Fitting a nanobody to a VOC domain-containing protein

How does a binder grip a surface where prolines, alanines and leucines lie among charged side chains and exposed backbone? It has to cover the nonpolar patches while leaving polar groups either a partner or access to water. That is the problem a nanobody faces at this site on its target, a VOC domain-containing protein. Every structure and every verdict on binding here comes from computation, not measurement.

Target sequence: MAPVARVRSVVLDCPEPLELARFYAQIAGGTPEEEDPDWVVLQIPGGPRLAFQRVTGLTPSEWPRSDRNAQQFHLDFDAGPTWEELDAAHEKVLALGARPLDLEDREKKDFQVYADPAGHPFCLCRIEHP

Starting nanobody: EVQLVESGGGLVKPGGSLRLSCAASGFTLSDYNMLWFRQAPGKEREFVSAIYDDGLIAYADSVKGRFTISRDNAKNSLYLQMNSLRAEDTAVYYCVTQDTEGYVFTRYWGQGTLVTVSS

In silico complex, binder last:
């Protein structure tokens, strides 16, 4: 059965669309294209198209809470198969303005959780490749 | 007015220690994310360490185990204890406060303090 439609974008609400688009461009590539001050798009090479929609009065996600202001979606980024590669990505995302949410349990987890500058959770993942 | 004043830089031999201080005024330091960055000659600024408003602490891999970030809320001050210093730690060190009020990302930078590690 053929799909009814194709995914066009994942849309992130944020107070400063161009600034958030630049943050993700530095993580995953692409060039932000400001279609207007309230709508910026970023085609990640080999990945999804992101769109950034200006919203005033955005209430932050309170990850990991599930009972209010819960996250609905987040992005996962592959940082490489080793902790050394994830640690390099970790330093870079913090330099760019992310803040950590959960860095615990390295021995049992293959990811670390961050908030982007607009407060959206995302993960850096250590993906072992066969 | 937000002000950050770093001190404690200087010349030290490899293997030595220094403690950097950052006195904050115009805001309550414990309400903000506080970071250390450094910039070596001819290089881009790089992340060194952070202590976040919820108490989480992060370090660059290159300094982990050698540097310790801390804060003293009574003195409204941020610290970086640097042990086992190496030549590659030579840089101007900056105290940075990071504000995300209303999810508008803003950083305020101190003027920096020079650390030179030389034989």
């Amino acid at each position: 059965m053929a799909p009814v439609a194709r995914v066009r974008s994942v849309v992130l609400d944020c107070p400063e669309p161009l600034e958030l688009a630049r943050f993700y461009a530095q993580i995953a590539g692409g060039t932000p294209e400001e279609e207007d001050p309230d709508w910026v798009v970023l085609q990640i090479p080999g990945g999804p198209r992101l769109a950034f929609q200006r919203v005033t009065g955005l209430t932050p996600s309170e990850w990991p809470r599930s009972d209010r202001n819960a996250q609905q979606f987040h992005l996962d980024f592959d940082a490489g198969p080793t902790w050394e590669e994830l640690d390099a990505a970790h330093e870079k995302v913090l330099a760019l303005g992310a803040r950590p949410l959960d860095l615990e349990d390295r021995e049992k987890k293959d990811f670390q959780v961050y908030a982007d500058p607009a407060g959206h959770p995302f993960c850096l993942c250590r993906i072992e490749h066969p | 007015e937000v002000q950050l004043v770093e001190s404690g830089g200087g010349l030290v031999k490899p293997g030595g220690s220094l403690r950097l201080s950052c006195a904050a005024s115009g805001f309550t330091l414990s309400d903000y994310n506080m970071l250390w960055f450094r910039q070596a000659p001819g290089k881009e600024r790089e992340f060194v360490s952070a202590i976040y408003d919820d108490g989480l602490i992060a370090y660059a891999d290159s300094v982990k185990g050698r540097f310790t970030i801390s804060r003293d809320n009574a003195k409204n001050s941020l610290y970086l204890q640097m042990n086992s210093l190496r030549a590659e730690d030579t840089a101007v060190y900056y105290c940075v406060t990071q504000d995300t009020e209303g999810y508008v990302f803003t950083r305020y930078w101190g003027q920096g303090t020079l650390v030179t590690v030389s034989s």

Residues are numbered sequentially along each chain, not by an antibody scheme. In the starting model, the binder's framework lies against a target helix at E91, L94 and A95. Its CDR2 loop meets the target strand from R99 to L101, and its CDR3 loop reaches the target loops around P15 and P117. Each mutant is made from, and compared with, the best design so far, called the template.

Problem: Binder Y103, in CDR3, rests against target P15, P60, A118 and G119. Is the Y103->M mutant a stronger binder?

Solution: Yes, it is predicted to be stronger, and it becomes the template. The methionine keeps target P15, P60 and A118, gives up G119 and adds L58 and T59. Elsewhere, binder V104 loses touch with target E16, and binder D61 comes near the like charge of target E91. A flexible chain may settle among these loops more easily than a rigid ring.

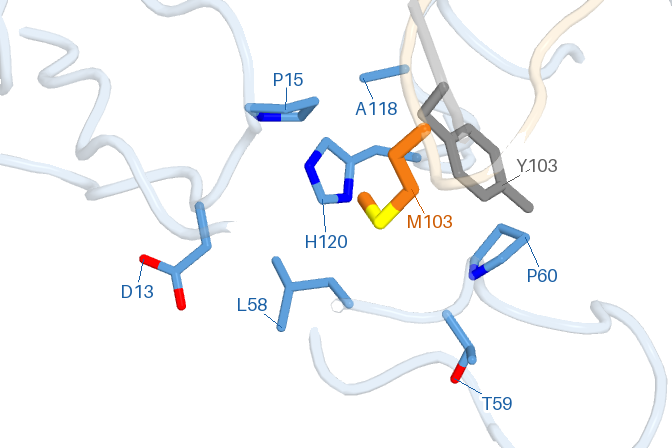
Y103->M is shown near target P15, L58, T59, P60 and A118, with the old side chain gray, the new one orange and target residues blue. Dashes in these pictures mark polar contacts in a single prediction; the text counts only contacts that most of the models share.

Problem: Binder L56, in CDR2, makes nonpolar contact with target P100 and L101. Is L56->Y harmful or helpful to the complex?

Solution: Very harmful, by prediction, so the template keeps L56. The mutant has no reliable modelled pose from which to read contacts. The longer side chain may crowd the strand, or its hydroxyl may lack a partner.

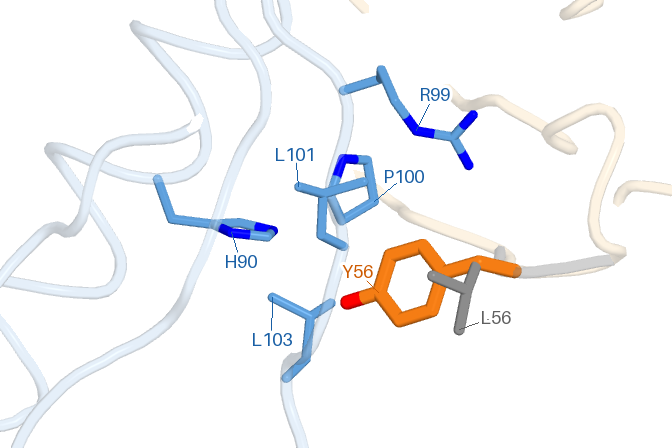
L56->Y is laid onto the template's pose beside target H90, R99, P100, L101 and L103.

Problem: Binder F105, in CDR3, lies against target G97 and P117. Is binding impaired by F105->Y?

Solution: Yes, predicted binding is severely impaired, and the mutation is dropped. The nanobody can no longer be placed with confidence. Tyrosine adds only a hydroxyl, which suggests that this spot has little tolerance for extra length or polarity.

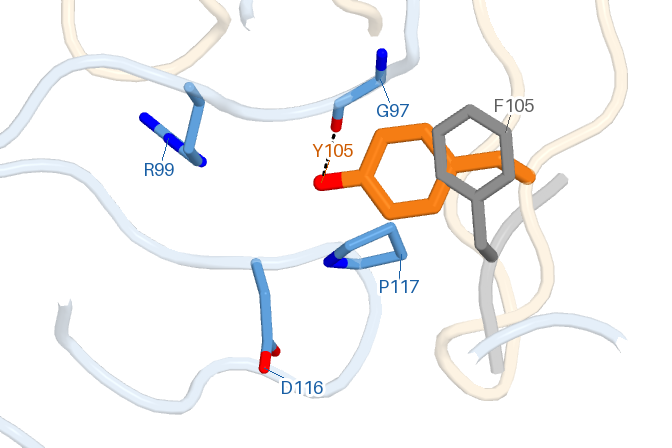
F105->Y is shown with target G97, R99, D116 and P117.

Problem: Binder M103 spans target P15, L58, T59, P60 and A118. How does M103->G, which removes the side chain, rate as a modification?

Solution: Most likely beneficial, according to the prediction, and G103 enters the template. The glycine only grazes target P15, L58, P117 and A118, so added packing does not explain the gain. Glycine allows backbone angles that other residues disfavor, and it may let CDR3 lie more comfortably against the target.

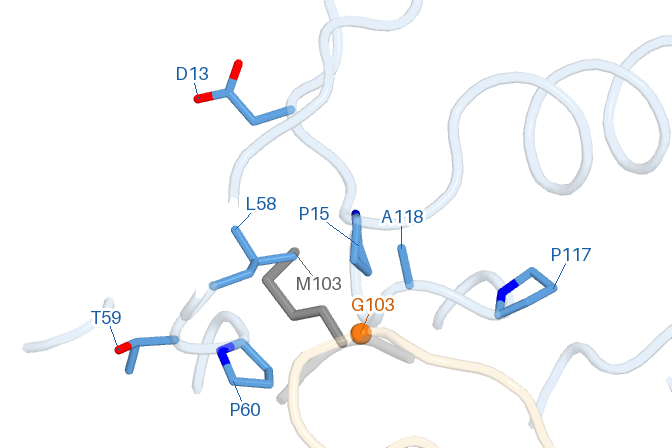
M103->G is shown among target P15, L58, T59, P60, P117 and A118.

Problem: Binder D53, in CDR2, forms a salt bridge with target R99, as does its neighbor D54. Is the D53->G mutant a stronger binder?

Solution: No, it is predicted to be far weaker, and D53 stays. No trustworthy pose emerges. The likely cost is the lost charge pair, for which binder D54 alone seems unable to compensate, though glycine may also loosen the loop.

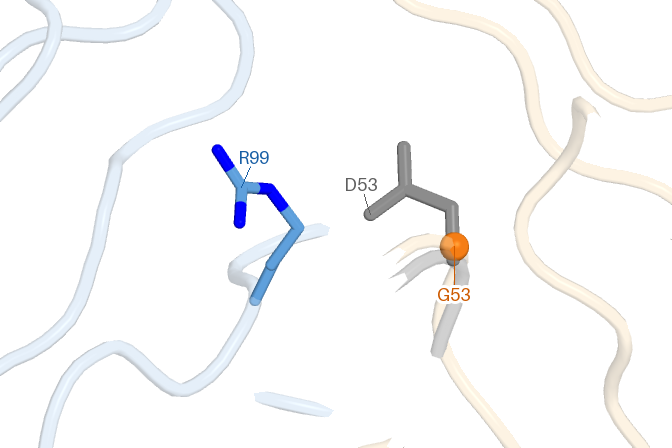
D53->G is shown opposite target R99.

Problem: The ring of binder F105 covers target G97 and P117. Is F105->L harmful or helpful to the complex?

Solution: Helpful in the model, and L105 is carried forward. The leucine holds on to target G97 but not P117. Meanwhile binder V104 regains target E16, and binder D61 is no longer close to the charge of target E91. A smaller nonpolar residue may allow the surrounding interface to seat better.

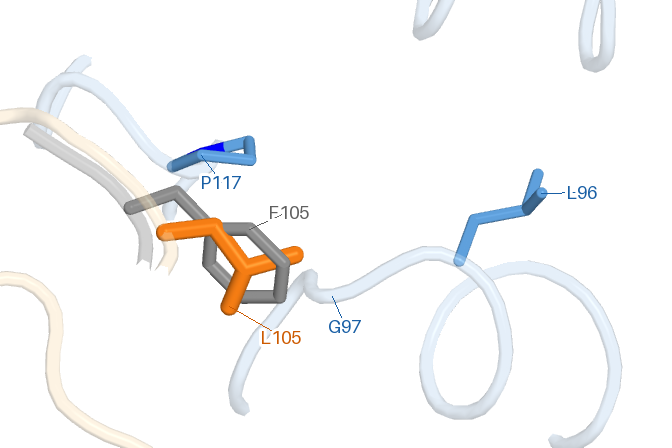
F105->L is shown with target L96, G97 and P117.

Problem: Binder Y52, in CDR2, leans on target R99 and P100. Is binding impaired by Y52->L?

Solution: Yes, computed binding is greatly impaired, and the template retains Y52. The mutant's placement is too uncertain to assign contacts. An aromatic ring offers a flat face that suits both arginine and proline, and leucine probably cannot reproduce that fit.

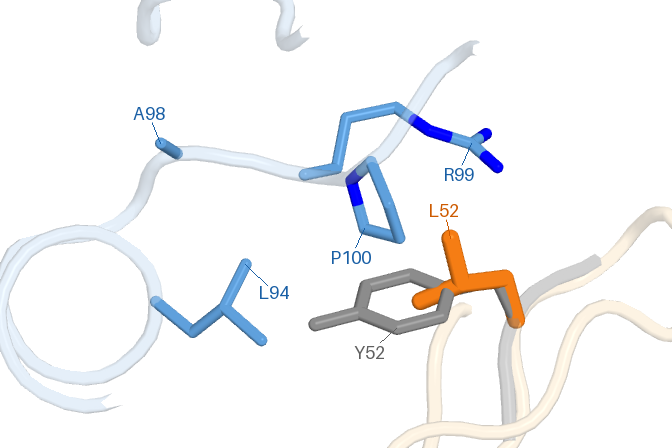
Y52->L is laid onto the template's pose near target L94, A98, R99 and P100.

Problem: Binder G102, in CDR3, makes only glancing contact with target P15. How does G102->L rate as a modification?

Solution: Most likely harmful, with a large predicted loss, so G102 is kept. The leucine brushes target P15, L58 and P60 without settling against any of them. These light contacts do not explain the loss, but the loop may depend on glycine's small size or backbone freedom.

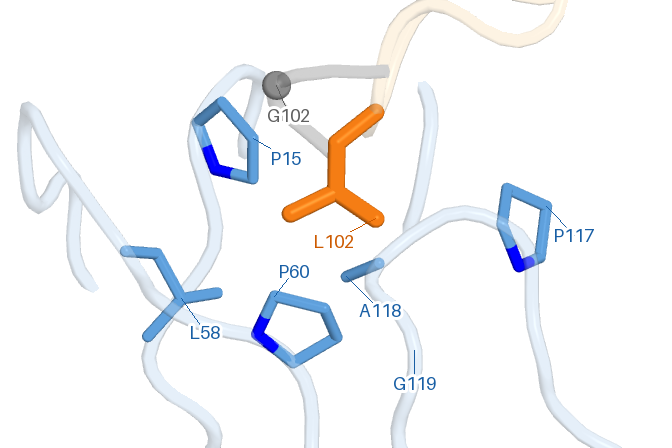
G102->L is shown among target P15, L58, P60, P117 and A118.

Problem: Binder Y52 presents its ring to target R99 and P100. Is the Y52->I mutant, whose side chain branches next to the backbone, a stronger binder?

Solution: No, it is expected to bind far more weakly, and the template is unchanged. As with leucine, the model finds no dependable pose. Both results suggest that nonpolar character is not enough here, although they do not separate the role of the ring from that of its hydroxyl.

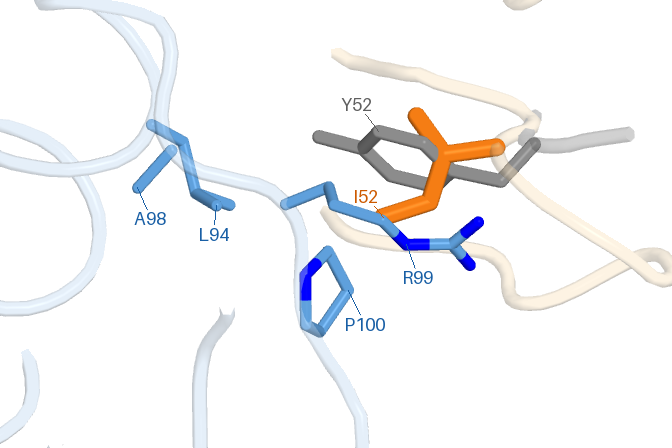
Y52->I is laid onto the template's pose near target L94, A98, R99 and P100.

Problem: Binder L105 sits against target G97. Is L105->V harmful or helpful to the complex?

Solution: Helpful, the prediction says, and V105 joins the template. The valine touches both target G97 and P117. Binder Y59 gains a backbone hydrogen bond to target H90, while binder V104 loses contact with target P15. Taken with phenylalanine, tyrosine and leucine, this suggests that a compact nonpolar group fits best, perhaps because it lets other parts of the binder approach.

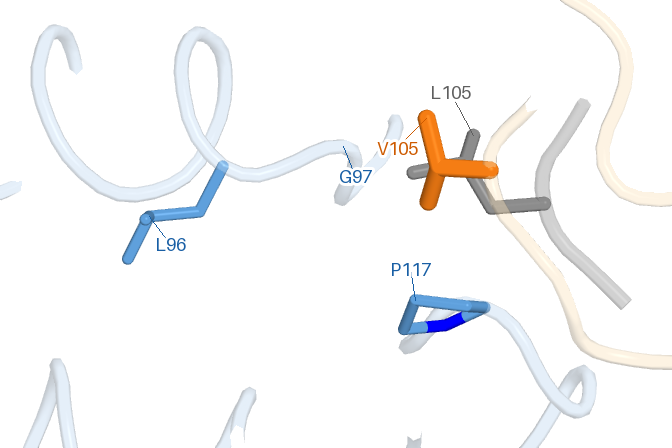
L105->V is shown with target L96, G97 and P117.

Problem: In this template, binder G103 skims target P15, E16, E19, P117 and A118. Is binding impaired by G103->A?

Solution: Yes, modelled binding is impaired, and glycine stays. The alanine makes the same faint contacts, so they offer no explanation. The added methyl group may restrict the backbone shape that CDR3 prefers.

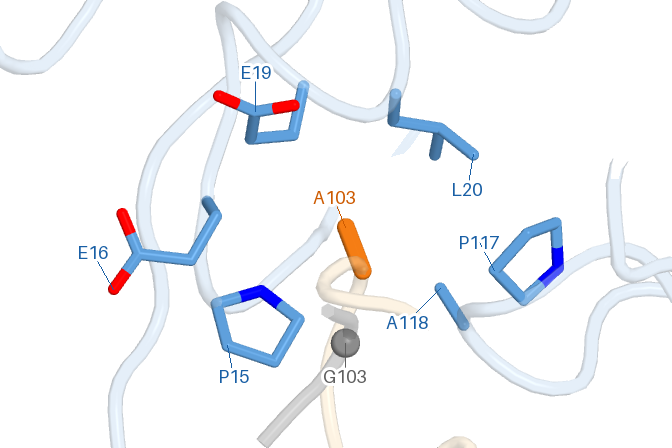
G103->A is shown near target P15, E16, E19, P117 and A118.

Problem: Binder G103 lies lightly over the target surface around P15 and P117. How does G103->T, which adds a branched, polar side chain, rate as a modification?

Solution: Most likely very harmful, by computation, and it is not adopted. The threonine does press against target P15, P117 and A118, but presumably at a cost in loop strain or buried polarity. Size alone may not order the residues tried here, yet glycine wins each direct comparison despite its sparse contacts.

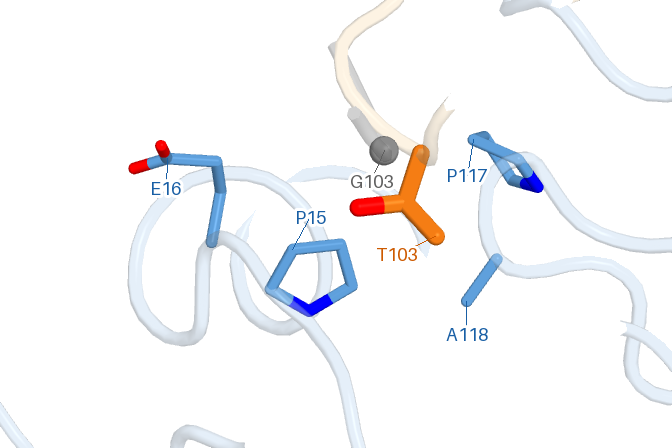
G103->T is shown with target P15, E16, P117 and A118.

Problem: Binder D31, in CDR1, has no consistent contact with the target. Is the charge-reversed D31->K mutant a stronger binder?

Solution: No, it is predicted to bind about as well, and the template keeps D31. The lysine finds no lasting partner either. The position is probably too far from the interface for its charge to matter much.

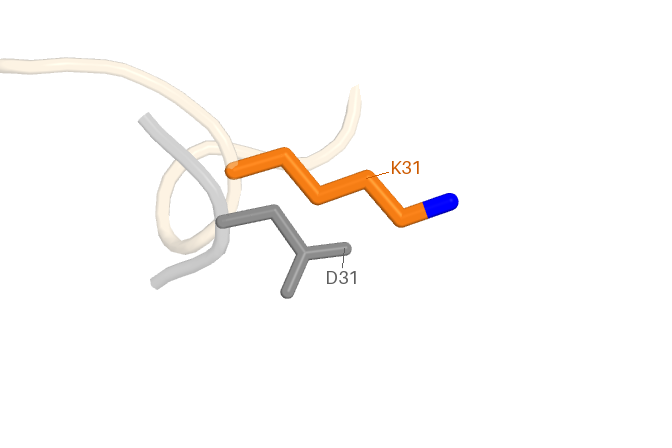
D31->K is shown with no target residue close enough to draw.

Problem: Binder L56 now touches target L103 as well as P100 and L101. Is L56->F harmful or helpful to the complex?

Solution: Neither; the predicted effect is roughly neutral, and L56 stays. The phenylalanine covers the same target residues, while binder E46 comes near the like charge of target E91. Since a ring can fit, the hydroxyl is the likelier cause of the loss with tyrosine, although that mutant comes from a different template.

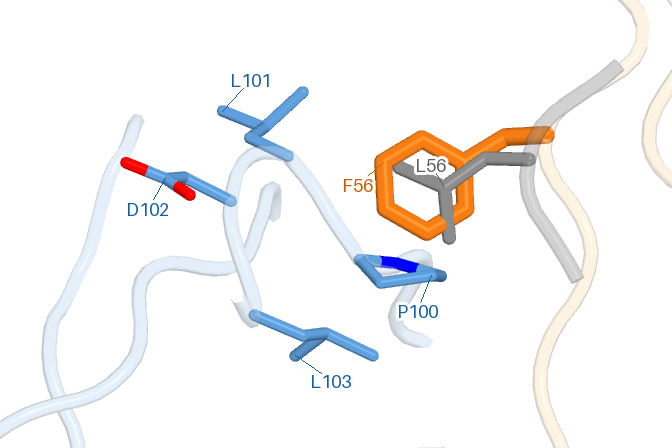
L56->F is shown beside target P100, L101, D102 and L103.

Problem: Binder L56 reaches across the nonpolar patch of target P100, L101 and L103. Is binding impaired by L56->V?

Solution: No, predicted binding is preserved, though with no gain to displace the template. The shorter valine only just reaches target P100, and binder E46 again nears target E91. Full coverage of this patch therefore seems to contribute little.

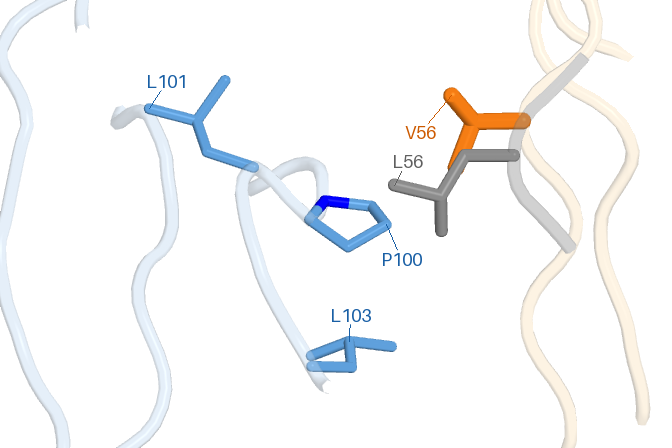
L56->V is shown beside target P100, L101 and L103.

The best design overall is the template produced by L105->V. It differs from the starting nanobody by Y103->G and F105->V, both in CDR3, and is predicted to bind far better, with a confidently modelled interface.

Final nanobody: EVQLVESGGGLVKPGGSLRLSCAASGFTLSDYNMLWFRQAPGKEREFVSAIYDDGLIAYADSVKGRFTISRDNAKNSLYLQMNSLRAEDTAVYYCVTQDTEGGVVTRYWGQGTLVTVSS

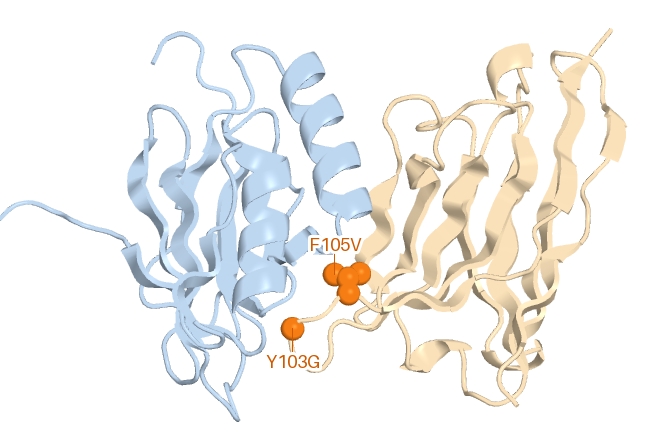
The whole final complex is shown with the target pale blue, the binder pale orange and the changes from the start, Y103->G and F105->V, as orange spheres.

What does this target want from a binder? Along the target strand, the predictions favor tyrosine at binder position 52, lying on target R99 and P100, and an acidic residue at 53, paired with R99. In CDR3 they favor glycine at 102 and 103, and a compact nonpolar side chain at 105 against target G97 and P117, with valine the best of those tried. Binder position 56 accepts leucine, phenylalanine or valine, and position 31 accepts aspartate or lysine.

Other modelled contacts support the interface but are not tested by mutation. Binder D54 also pairs with target R99, binder F37 and F47 cover the target helix around L94 and A95, and binder R107 hydrogen-bonds to the backbone there. Binder Y59 and D61 add backbone hydrogen bonds to target H90 and E91, respectively.

The predictions disfavor leucine or isoleucine at binder position 52, glycine at 53, tyrosine at 56 or 105, and added side chains at 102 or 103. At the CDR3 positions tried, they favor small residues, even when a larger one touches more of the target.